Substitutions in a minibinder against a MarR family regulator

The target was a MarR family transcriptional regulator from an unclassified Ammoniphilus.

Target sequence: MSLNQTFMGIVAYELKKRHITIPQAIVLDTIKDRAKTIGDISKAVDLSYSTVSGIIDRLERQELVERFRDVSDKRVVFVRMTEKCLAFHSTDPFMSPDFFQEIFKGMTKEEEDRIVDSLSILQNYLEEHVKLNV

Starting binder sequence: MPSLPREARRVLRRFFKEQLEEAKRRGDTAAAVGIVALRLPQALTQGADPEEIEEIAEEIREVI

A model of the two together, with the target as the first chain:
Amino acid sequence: MSLNQTFMGIVAYELKKRHITIPQAIVLDTIKDRAKTIGDISKAVDLSYSTVSGIIDRLERQELVERFRDVSDKRVVFVRMTEKCLAFHSTDPFMSPDFFQEIFKGMTKEEEDRIVDSLSILQNYLEEHVKLNV
Amino acid sequence: MPSLPREARRVLRRFFKEQLEEAKRRGDTAAAVGIVALRLPQALTQGADPEEIEEIAEEIREVI
């Protein structure tokens, strides 16, 4: 199993624990910092307005987001995370805010230094190639 | 032509960047090094564009 497959498996497991799908997680990510219009979300995730609206409908039924609009313009709908979403889920819809902190918690200084050395070796080879050919 | 894997990759790229900045802000060097070390092979297997590769190269330089 490749490193990428292992990592993506962990991500899928975390989403399943939160009872959300990948499209739902993507939409939640776009509004984690502030409320946005459905149009803004549509542009951010590169999905049609109607597709995003359907995802929002499902998230609203789960009580993870809420729609609101000013009385003056019914075409403008804002979407924000609910208190339920903030209280029971990370503001990061893919992984918890401490996801990498927990994964690497047991890493020793010696292990850290070995990874840095490996990255330094790679960087040196790339830089040496640039000097010889540029 | 499934758009879902591409959208997930874009969100993960943004998530990696945010987590790296948070790890650096906290002084969590193990997390910062681990994030950068994981990001490069994932990006290369996904066929990352030159701009993303340059971004990762900068991140490598910051942790070494």
């Amino acid at each position: 199993m490749s490193l990428n497959q292992t990592f993506m498996g962990i991500v899928a497991y975390e989403l399943k624990k939160r009872h959300i799908t990948i499209p739902q997680a993507i939409v939640l990510d776009t509004i984690k910092d502030r409320a946005k219009t459905i149009g803004d979300i549509s542009k951010a995730v590169d999905l049609s307005y109607s597709t995003v609206s359907g995802i929002i409908d499902r998230l609203e039924r789960q009580e993870l987001v809420e729609r609101f609009r000013d009385v003056s313009d019914k075409r403008v709908v804002f979407v924000r995370m609910t208190e339920k979403c903030l209280a029971f889920h990370s503001t990061d819809p893919f992984m918890s805010p401490d996801f990498f902190q927990e994964i690497f918690k047991g890493m020793t200084k010696e292990e850290e230094d070995r990874i840095v050395d490996s990255l330094s070796i790679l960087q040196n080879y790339l830089e040496e190639h640039v000097k010889l050919n540029v | 032509m499934p758009s879902l894997p591409r959208e997930a990759r874009r969100v993960l790229r943004r998530f990696f960047k945010e987590q790296l900045e948070e790890a650096k802000r906290r002084g969590d060097t193990a997390a910062a090094v681990g994030i950068v070390a994981l990001r490069l092979p994932q990006a290369l297997t996904q066929g990352a564009d030159p701009e993303e590769i340059e971004e990762i190269a900068e991140e490598i330089r910051e942790v070494i």

All structures and binding effects described here were computed, and none was measured.

Mutant 1. The binder received valine in place of Arg14 and glycine in place of Glu18, which had formed salt bridges with the target's Asp29 and Lys32, respectively. With these substitutions applied, binding was presumably reduced, and the starting binder remained the working design. Val14 only grazed the target's Lys32, and Gly18 its Thr91 and Asp92. Losing both charge pairs probably mattered, and glycine may also have loosened the first helix.

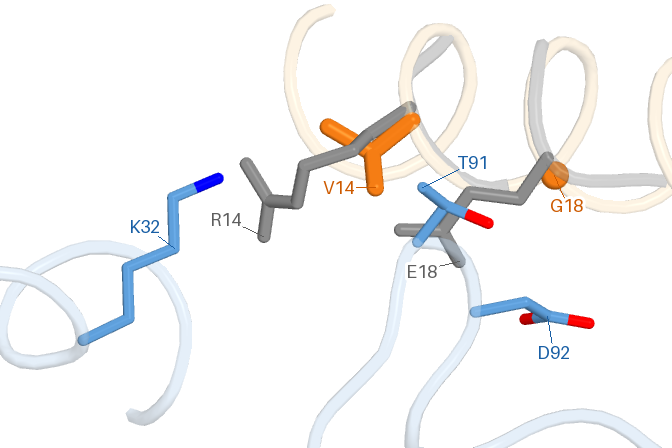
Valine for Arg14 and glycine for Glu18 near target Lys32, Thr91 and Asp92, with the old binder overlaid on the new pose (old side chains gray, new orange, target blue). Each close-up shows one of several predicted models, with close polar atoms joined by dashes; the text follows the consensus of the predictions, so the two can differ.

Mutant 2. Glutamate went in place of Val11, tyrosine in place of Phe15 and aspartate in place of Arg61. On the target, Val11 had touched Ile26 and Phe94, Phe15 had touched Met95, Phe99 and Phe100, and Arg61 had paired with Glu127. The result was a steep decline in predicted binding, and the mutant was dropped. No reliable complex emerged. Polar groups in hydrophobic sites and an acid facing the target's Glu127 were all plausible causes.

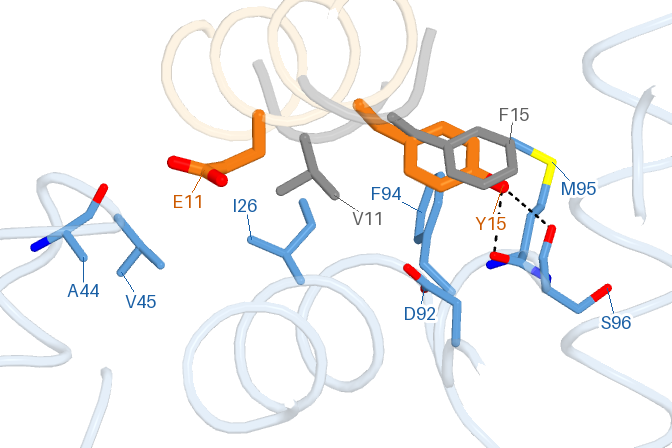
Tyrosine for Phe15 and glutamate for Val11, with target residues including Ile26, Phe94 and Met95.

Mutant 3. This had asparagine in place of Gln42, which had brushed the target's Asn4, and tryptophan in place of Ile64, which had rested on the target's Val116, Leu119, Ser120 and Gln123. Predicted affinity was lower than the working design's, so neither was kept. Asn42 hydrogen-bonded to the target's Asn4, but Trp64 lost Gln123, and the binder's Val11 and Arg26 each lost a contact. The bulky terminal ring may have shifted the binder.

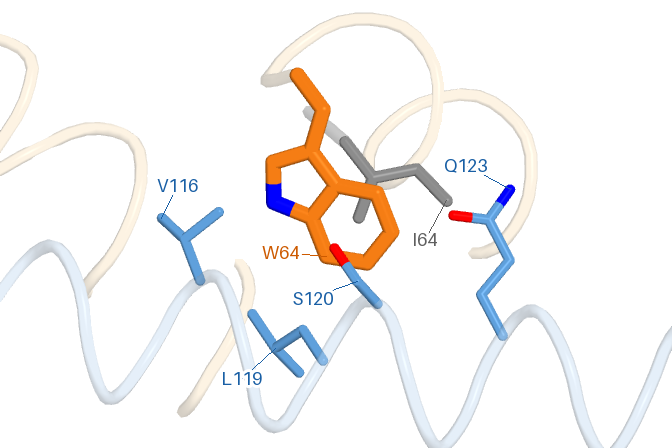
Tryptophan for Ile64 beside target Val116, Leu119, Ser120 and Gln123.

Mutant 4. Tyrosine was put in place of Glu18, the partner of the target's Lys32, and phenylalanine in place of Leu38, which had contacted the target's Leu3, Phe7 and Phe100. The pair rendered the binder less potent in the prediction and was set aside. Tyr18 made no salt bridge, while Phe38 traded the target's Phe100 for Phe104. Either the missing charge or a poorer fit of the ring could have been responsible.

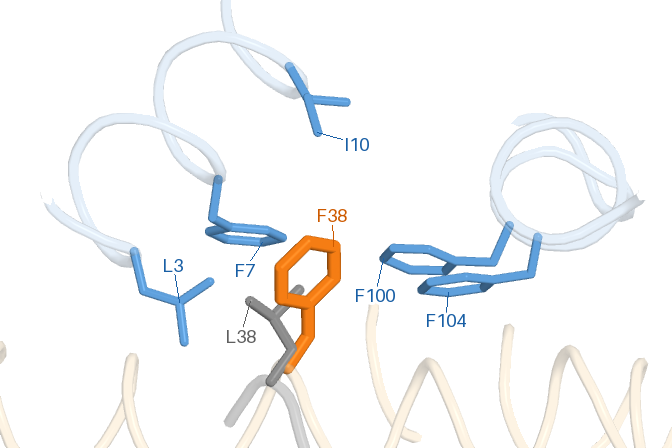
Phenylalanine for Leu38 among target Leu3, Phe7, Phe100 and Phe104.

Mutant 5. The substitutions were glutamate in place of Arg26, which had hydrogen-bonded to the target's Gln101, and tyrosine in place of Ile64, which had lain against the target helix spanning Val116 to Gln123. With both applied, binding was expected to weaken, and the working design stood. Glu26 kept the hydrogen bond, but Tyr64 found no lasting contact. As with tryptophan, a large ring seemed ill-suited to the binder's end, though the charge reversal may have contributed.

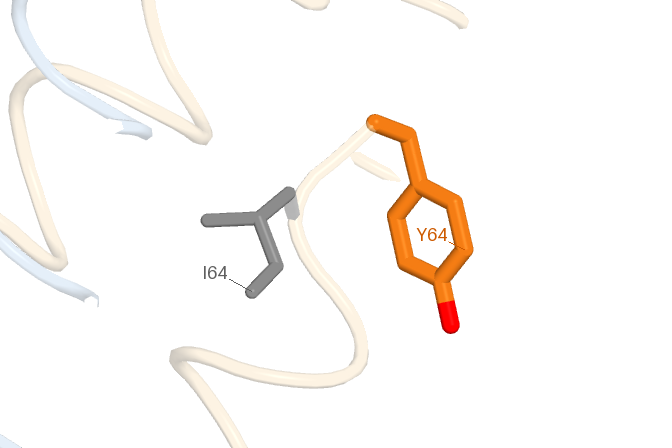
Tyrosine for Ile64, with the old binder overlaid on the new pose and no target residue near enough to draw.

Mutant 6. Valine went in place of Gln19, tyrosine in place of Ile35 and asparagine in place of Thr45. The first two original residues had leaned on the target's Phe100, and the third had skimmed its Asn4. Introducing the three brought a large drop in computed binding, and they were discarded. The binder could not be placed with confidence. Tyr35 may have crowded the site around the target's Phe100, but its effect was not isolated.

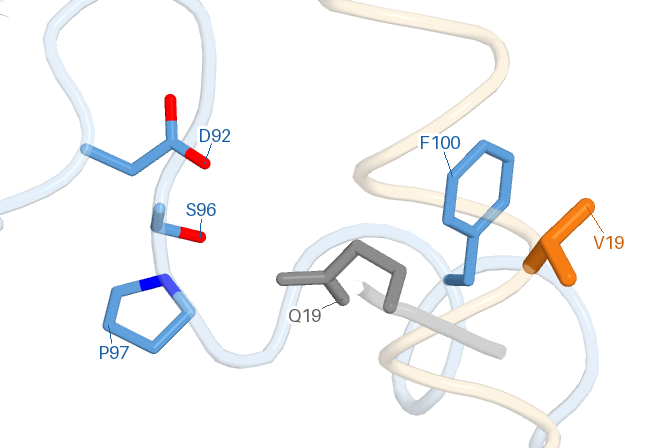
Valine for Gln19 near target Ser96, Pro97 and Phe100, with the mutant overlaid on the earlier design's pose.

Mutant 7. This carried methionine in place of Leu4, which had touched the target's Ile22, and valine in place of Gln19, a neighbor of the target's Phe100. Against the working design, its modelled affinity was lower, and it was not retained. Met4 had no stable partner, whereas Val19 still met the target's Phe100. The lost contact or valine's modest helix propensity might have accounted for the decline.

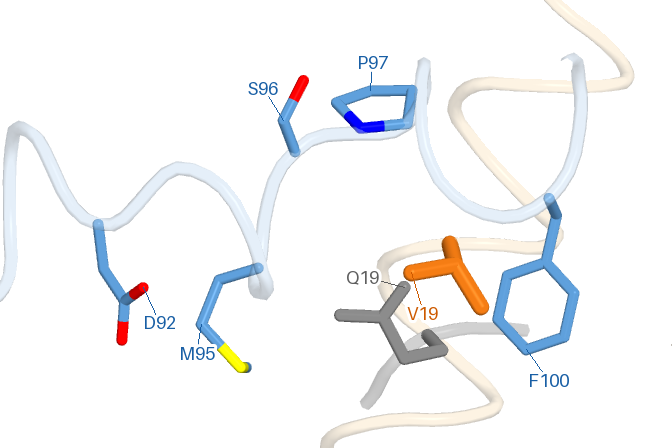
Valine for Gln19 beside target Met95, Ser96, Pro97 and Phe100.

Mutant 8. Lysine was put in place of Leu12, methionine in place of Phe16 and glycine in place of Ala30. On the target, Leu12 had contacted Phe7 and Met8, Phe16 had contacted Phe7 and Phe100, and Ala30 had contacted Met107. The set was predicted to make the binder less potent and was rejected. Lys12 hydrogen-bonded to the target's Asn4 but left Met8, Met16 kept both partners, and Gly30 made only faint contacts. A charge in a hydrophobic patch and thinner packing were likely costs.

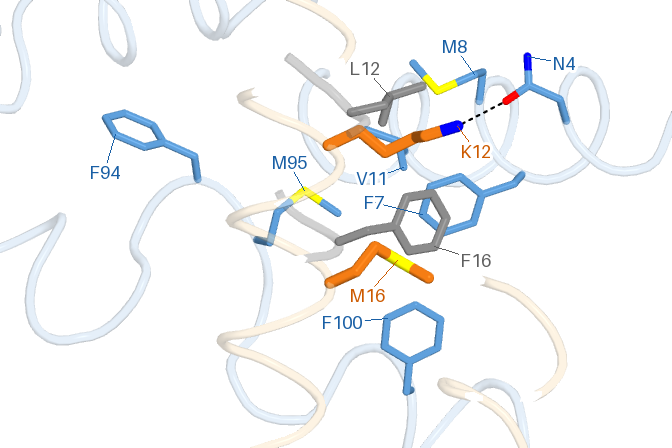
Lysine for Leu12 and methionine for Phe16, with target Asn4, Phe7, Met8 and Phe100.

Mutant 9. Phenylalanine went in place of both Leu12, which had sat against the target's Phe7 and Met8, and Gln42, which had scarcely reached its Asn4. With these applied, binding was presumably enhanced, and this became the working design. Phe12 kept the old contacts and added the target's Val11 and Phe94, while Phe42 also settled on Phe7 and Met8. Together the rings probably covered this hydrophobic surface more fully, though their separate contributions were unknown.

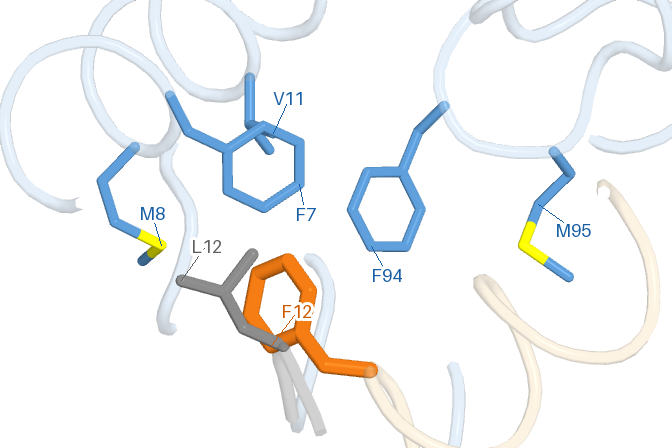
Phenylalanine for Leu12 among target Phe7, Met8, Val11 and Phe94.

Mutant 10. This had valine in place of Glu7 and leucine in place of both Arg14 and Asp28. On the target, Glu7 had touched Ile26, Thr30, Ala44 and Val45 while lying near the like-charged Asp29; Arg14 had paired with Asp29, and Asp28 had grazed Gln101. The outcome was a decline in predicted binding, so nothing was carried forward. Val7 retained only the target's Val45, Leu14 lost steady contact, and Leu28 met Gln101. Relief of the repulsion apparently did not offset the lost packing and salt bridge.

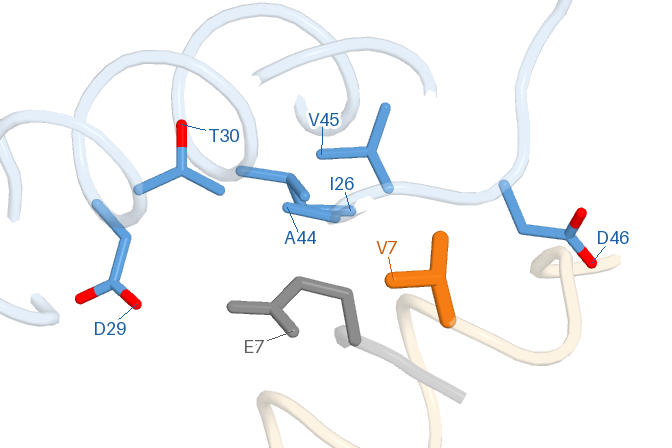
Valine for Glu7 near target Ile26, Asp29, Thr30, Ala44 and Val45.

Mutant 11. Serine went in place of Gln19, glutamine in place of Ala57 and leucine in place of Val63. Gln19 had hydrogen-bonded to the backbone of the target's Ser96 and touched Pro97 and Phe100; the other two had only brushed the target's last helix. Computed affinity was higher than the working design's, and all three were adopted. Ser19 kept just Phe100, and Gln57 and Leu63 remained marginal. Elsewhere, the binder's Ala30 and Leu38 gained contacts, but Ala30 and Ile64 also lost some. The contacts did not clearly explain the gain.

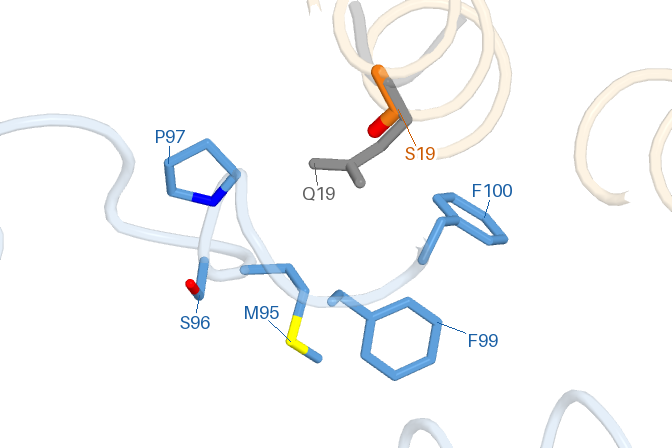
Serine for Gln19 beside target Ser96, Pro97 and Phe100.

Mutant 12. Isoleucine was put in place of Ala8, and tyrosine in place of both Phe15 and Asp28. Ala8 had touched the target's Ile26, Phe15 its Phe94, Met95, Phe99 and Phe100, and Asp28, lightly, its Gln101. These were predicted to render the binder far less potent and were not kept. Ile8 and Tyr15 preserved the old contacts, and Tyr15 added a hydrogen bond to the backbone of the target's Ser96. Tyr28 lay against the target's Gln101, which lost its hydrogen bond to the binder's Arg26. Both Tyr15 mutants had fared very poorly, suggesting a cost to burying the hydroxyl, although neither tested it alone.

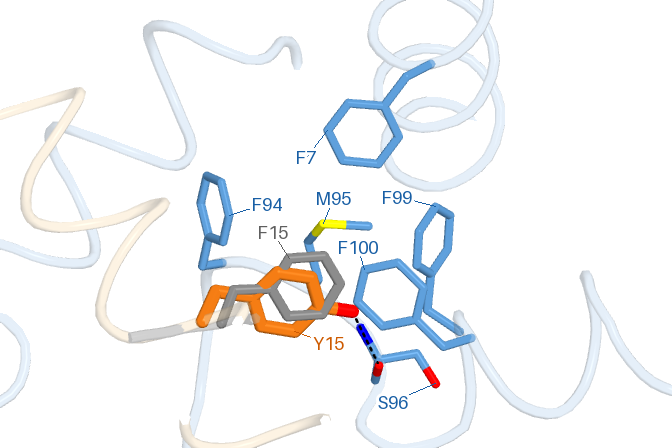
Tyrosine for Phe15 among target Phe94, Met95, Ser96, Phe99 and Phe100.

Mutant 13. Histidine went in place of Arg14, and leucine in place of both Phe16 and Phe42. Arg14 had formed salt bridges with the target's Asp29 and Asp92, Phe16 had contacted its Phe7 and Phe100, and Phe42 its Phe7 and Met8. With these applied, modelled binding was greatly reduced, and the working design was unchanged. His14 held no steady contact, Leu16 kept only the target's Phe100, and Leu42 shifted to its Asn4. Removing two rings from the target's Phe7 probably compounded the loss of the salt bridges.

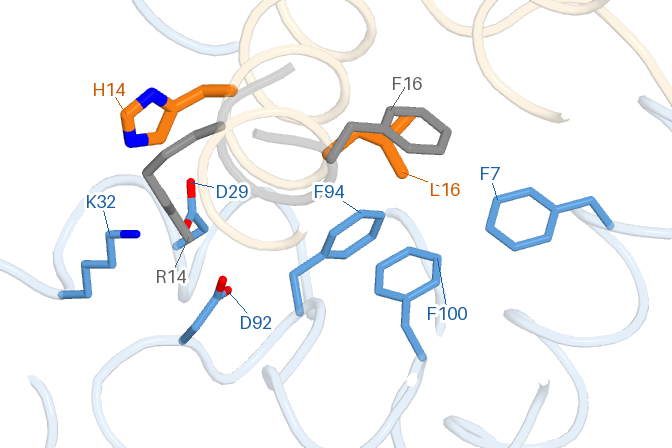
Histidine for Arg14 and leucine for Phe16, with target Phe7, Asp29, Asp92 and Phe100.

Mutant 14. This carried tyrosine in place of Glu7, serine in place of Thr29 and glutamine in place of Ile64. On the target, Glu7 had touched Thr30, Ala44 and Val45 near the like-charged Asp29, Thr29 had hydrogen-bonded to Glu112, and Ile64 had touched Ser120. Introducing them gave an improvement in predicted binding and a new working design. Tyr7 lay against the target's Ile26, Asp29, Thr30 and Ala44, hydrogen-bonding to both the side chain and backbone of Asp29. Ser29 kept its bond, and Gln64 gained one to the target's Ser120. Unlike valine, tyrosine removed the repulsion while still filling the site, which plausibly helped.

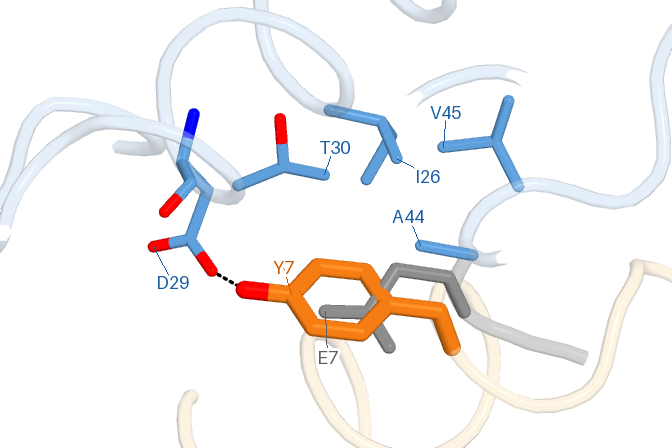
Tyrosine for Glu7 beside target Ile26, Asp29, Thr30 and Ala44.

Mutant 15. Methionine went in place of Leu4, leucine in place of Phe15 and threonine in place of Ser29. Leu4 had lacked a steady partner, Phe15 had contacted the target's Phe94, Met95, Phe99 and Phe100, and Ser29 had bonded to its Glu112. Relative to the working design, expected affinity was lower, and the mutant was dropped. Met4 reached the target's Met8 and Thr29 kept the bond, but Leu15 lost Phe94 and Phe99. Leucine was probably too small for this aromatic cluster.

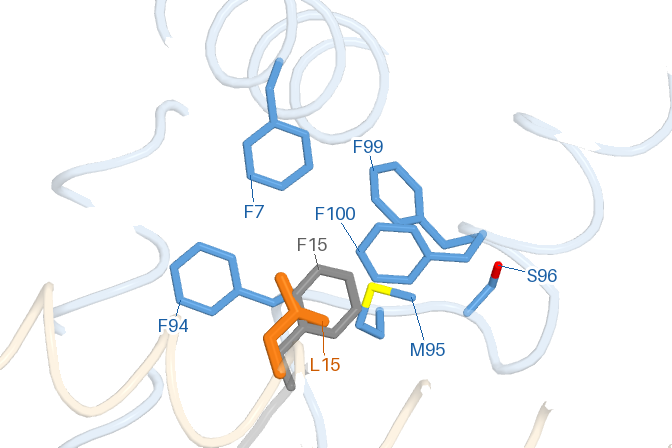
Leucine for Phe15 near target Phe94, Met95, Phe99 and Phe100.

Mutant 16. Histidine was put in place of Asp28, tyrosine in place of Phe42 and proline in place of Leu63. Asp28 had grazed the target's Gln101, Phe42 had touched its Phe7 and Met8 and made a backbone hydrogen bond to Asn4, and Leu63 had touched its Val116. The set left the binder much less potent in the prediction and was rejected. No dependable pose was found. Proline may have disrupted the third helix, or the added hydroxyl may have fitted the hydrophobic patch poorly.

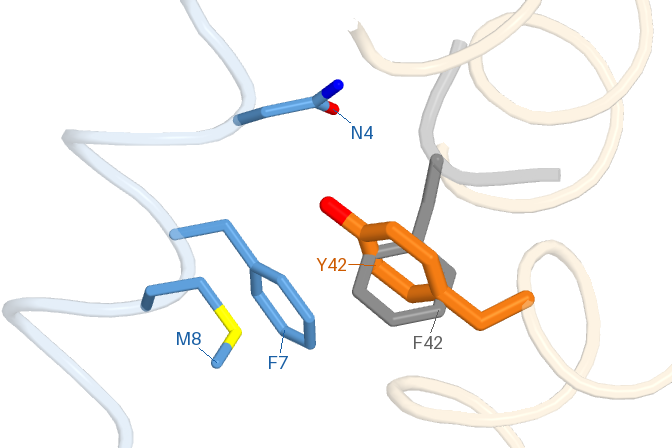
Tyrosine for Phe42 near target Asn4, Phe7 and Met8, with the mutant overlaid on the earlier design's pose.

The best design was mutant 14, which also carried the substitutions of mutants 9 and 11. It was predicted to bind far better than the starting binder, with a confidently modelled interface.

Final binder sequence: MPSLPRYARRVFRRFFKESLEEAKRRGDSAAAVGIVALRLPFALTQGADPEEIEEIQEEIRELQ

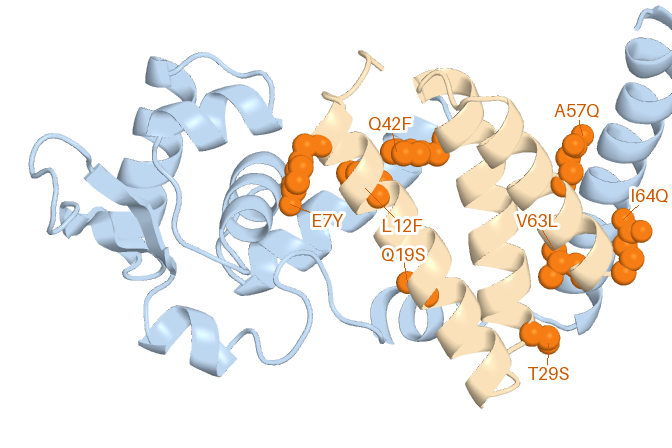
The final complex, with the target pale blue, the binder pale orange and side chains that differ from the start as orange spheres.

The predictions favored a hydrophobic center, with phenylalanine at binder positions 12, 15, 16 and 42, supported by Val11, Ile35 and Leu38. These covered the target's Phe7, Met8, Phe94, Met95, Phe99 and Phe100. Around that center, they favored a hydrogen-bonding aromatic at binder position 7 and arginine at 14, both facing the target's Asp29. The best design also paired Arg26 with the target's Asp98 and Gln101, Ser29 with its Glu112, Arg61 with its Glu127 and Gln64 with its Ser120.

The predictions disfavored charges or added hydroxyls in the center, smaller replacements for its phenylalanines, removal of Arg14 and large rings at position 64. Because every mutant combined substitutions, these preferences were inferences, best supported where different combinations agreed, as at binder positions 14 and 15.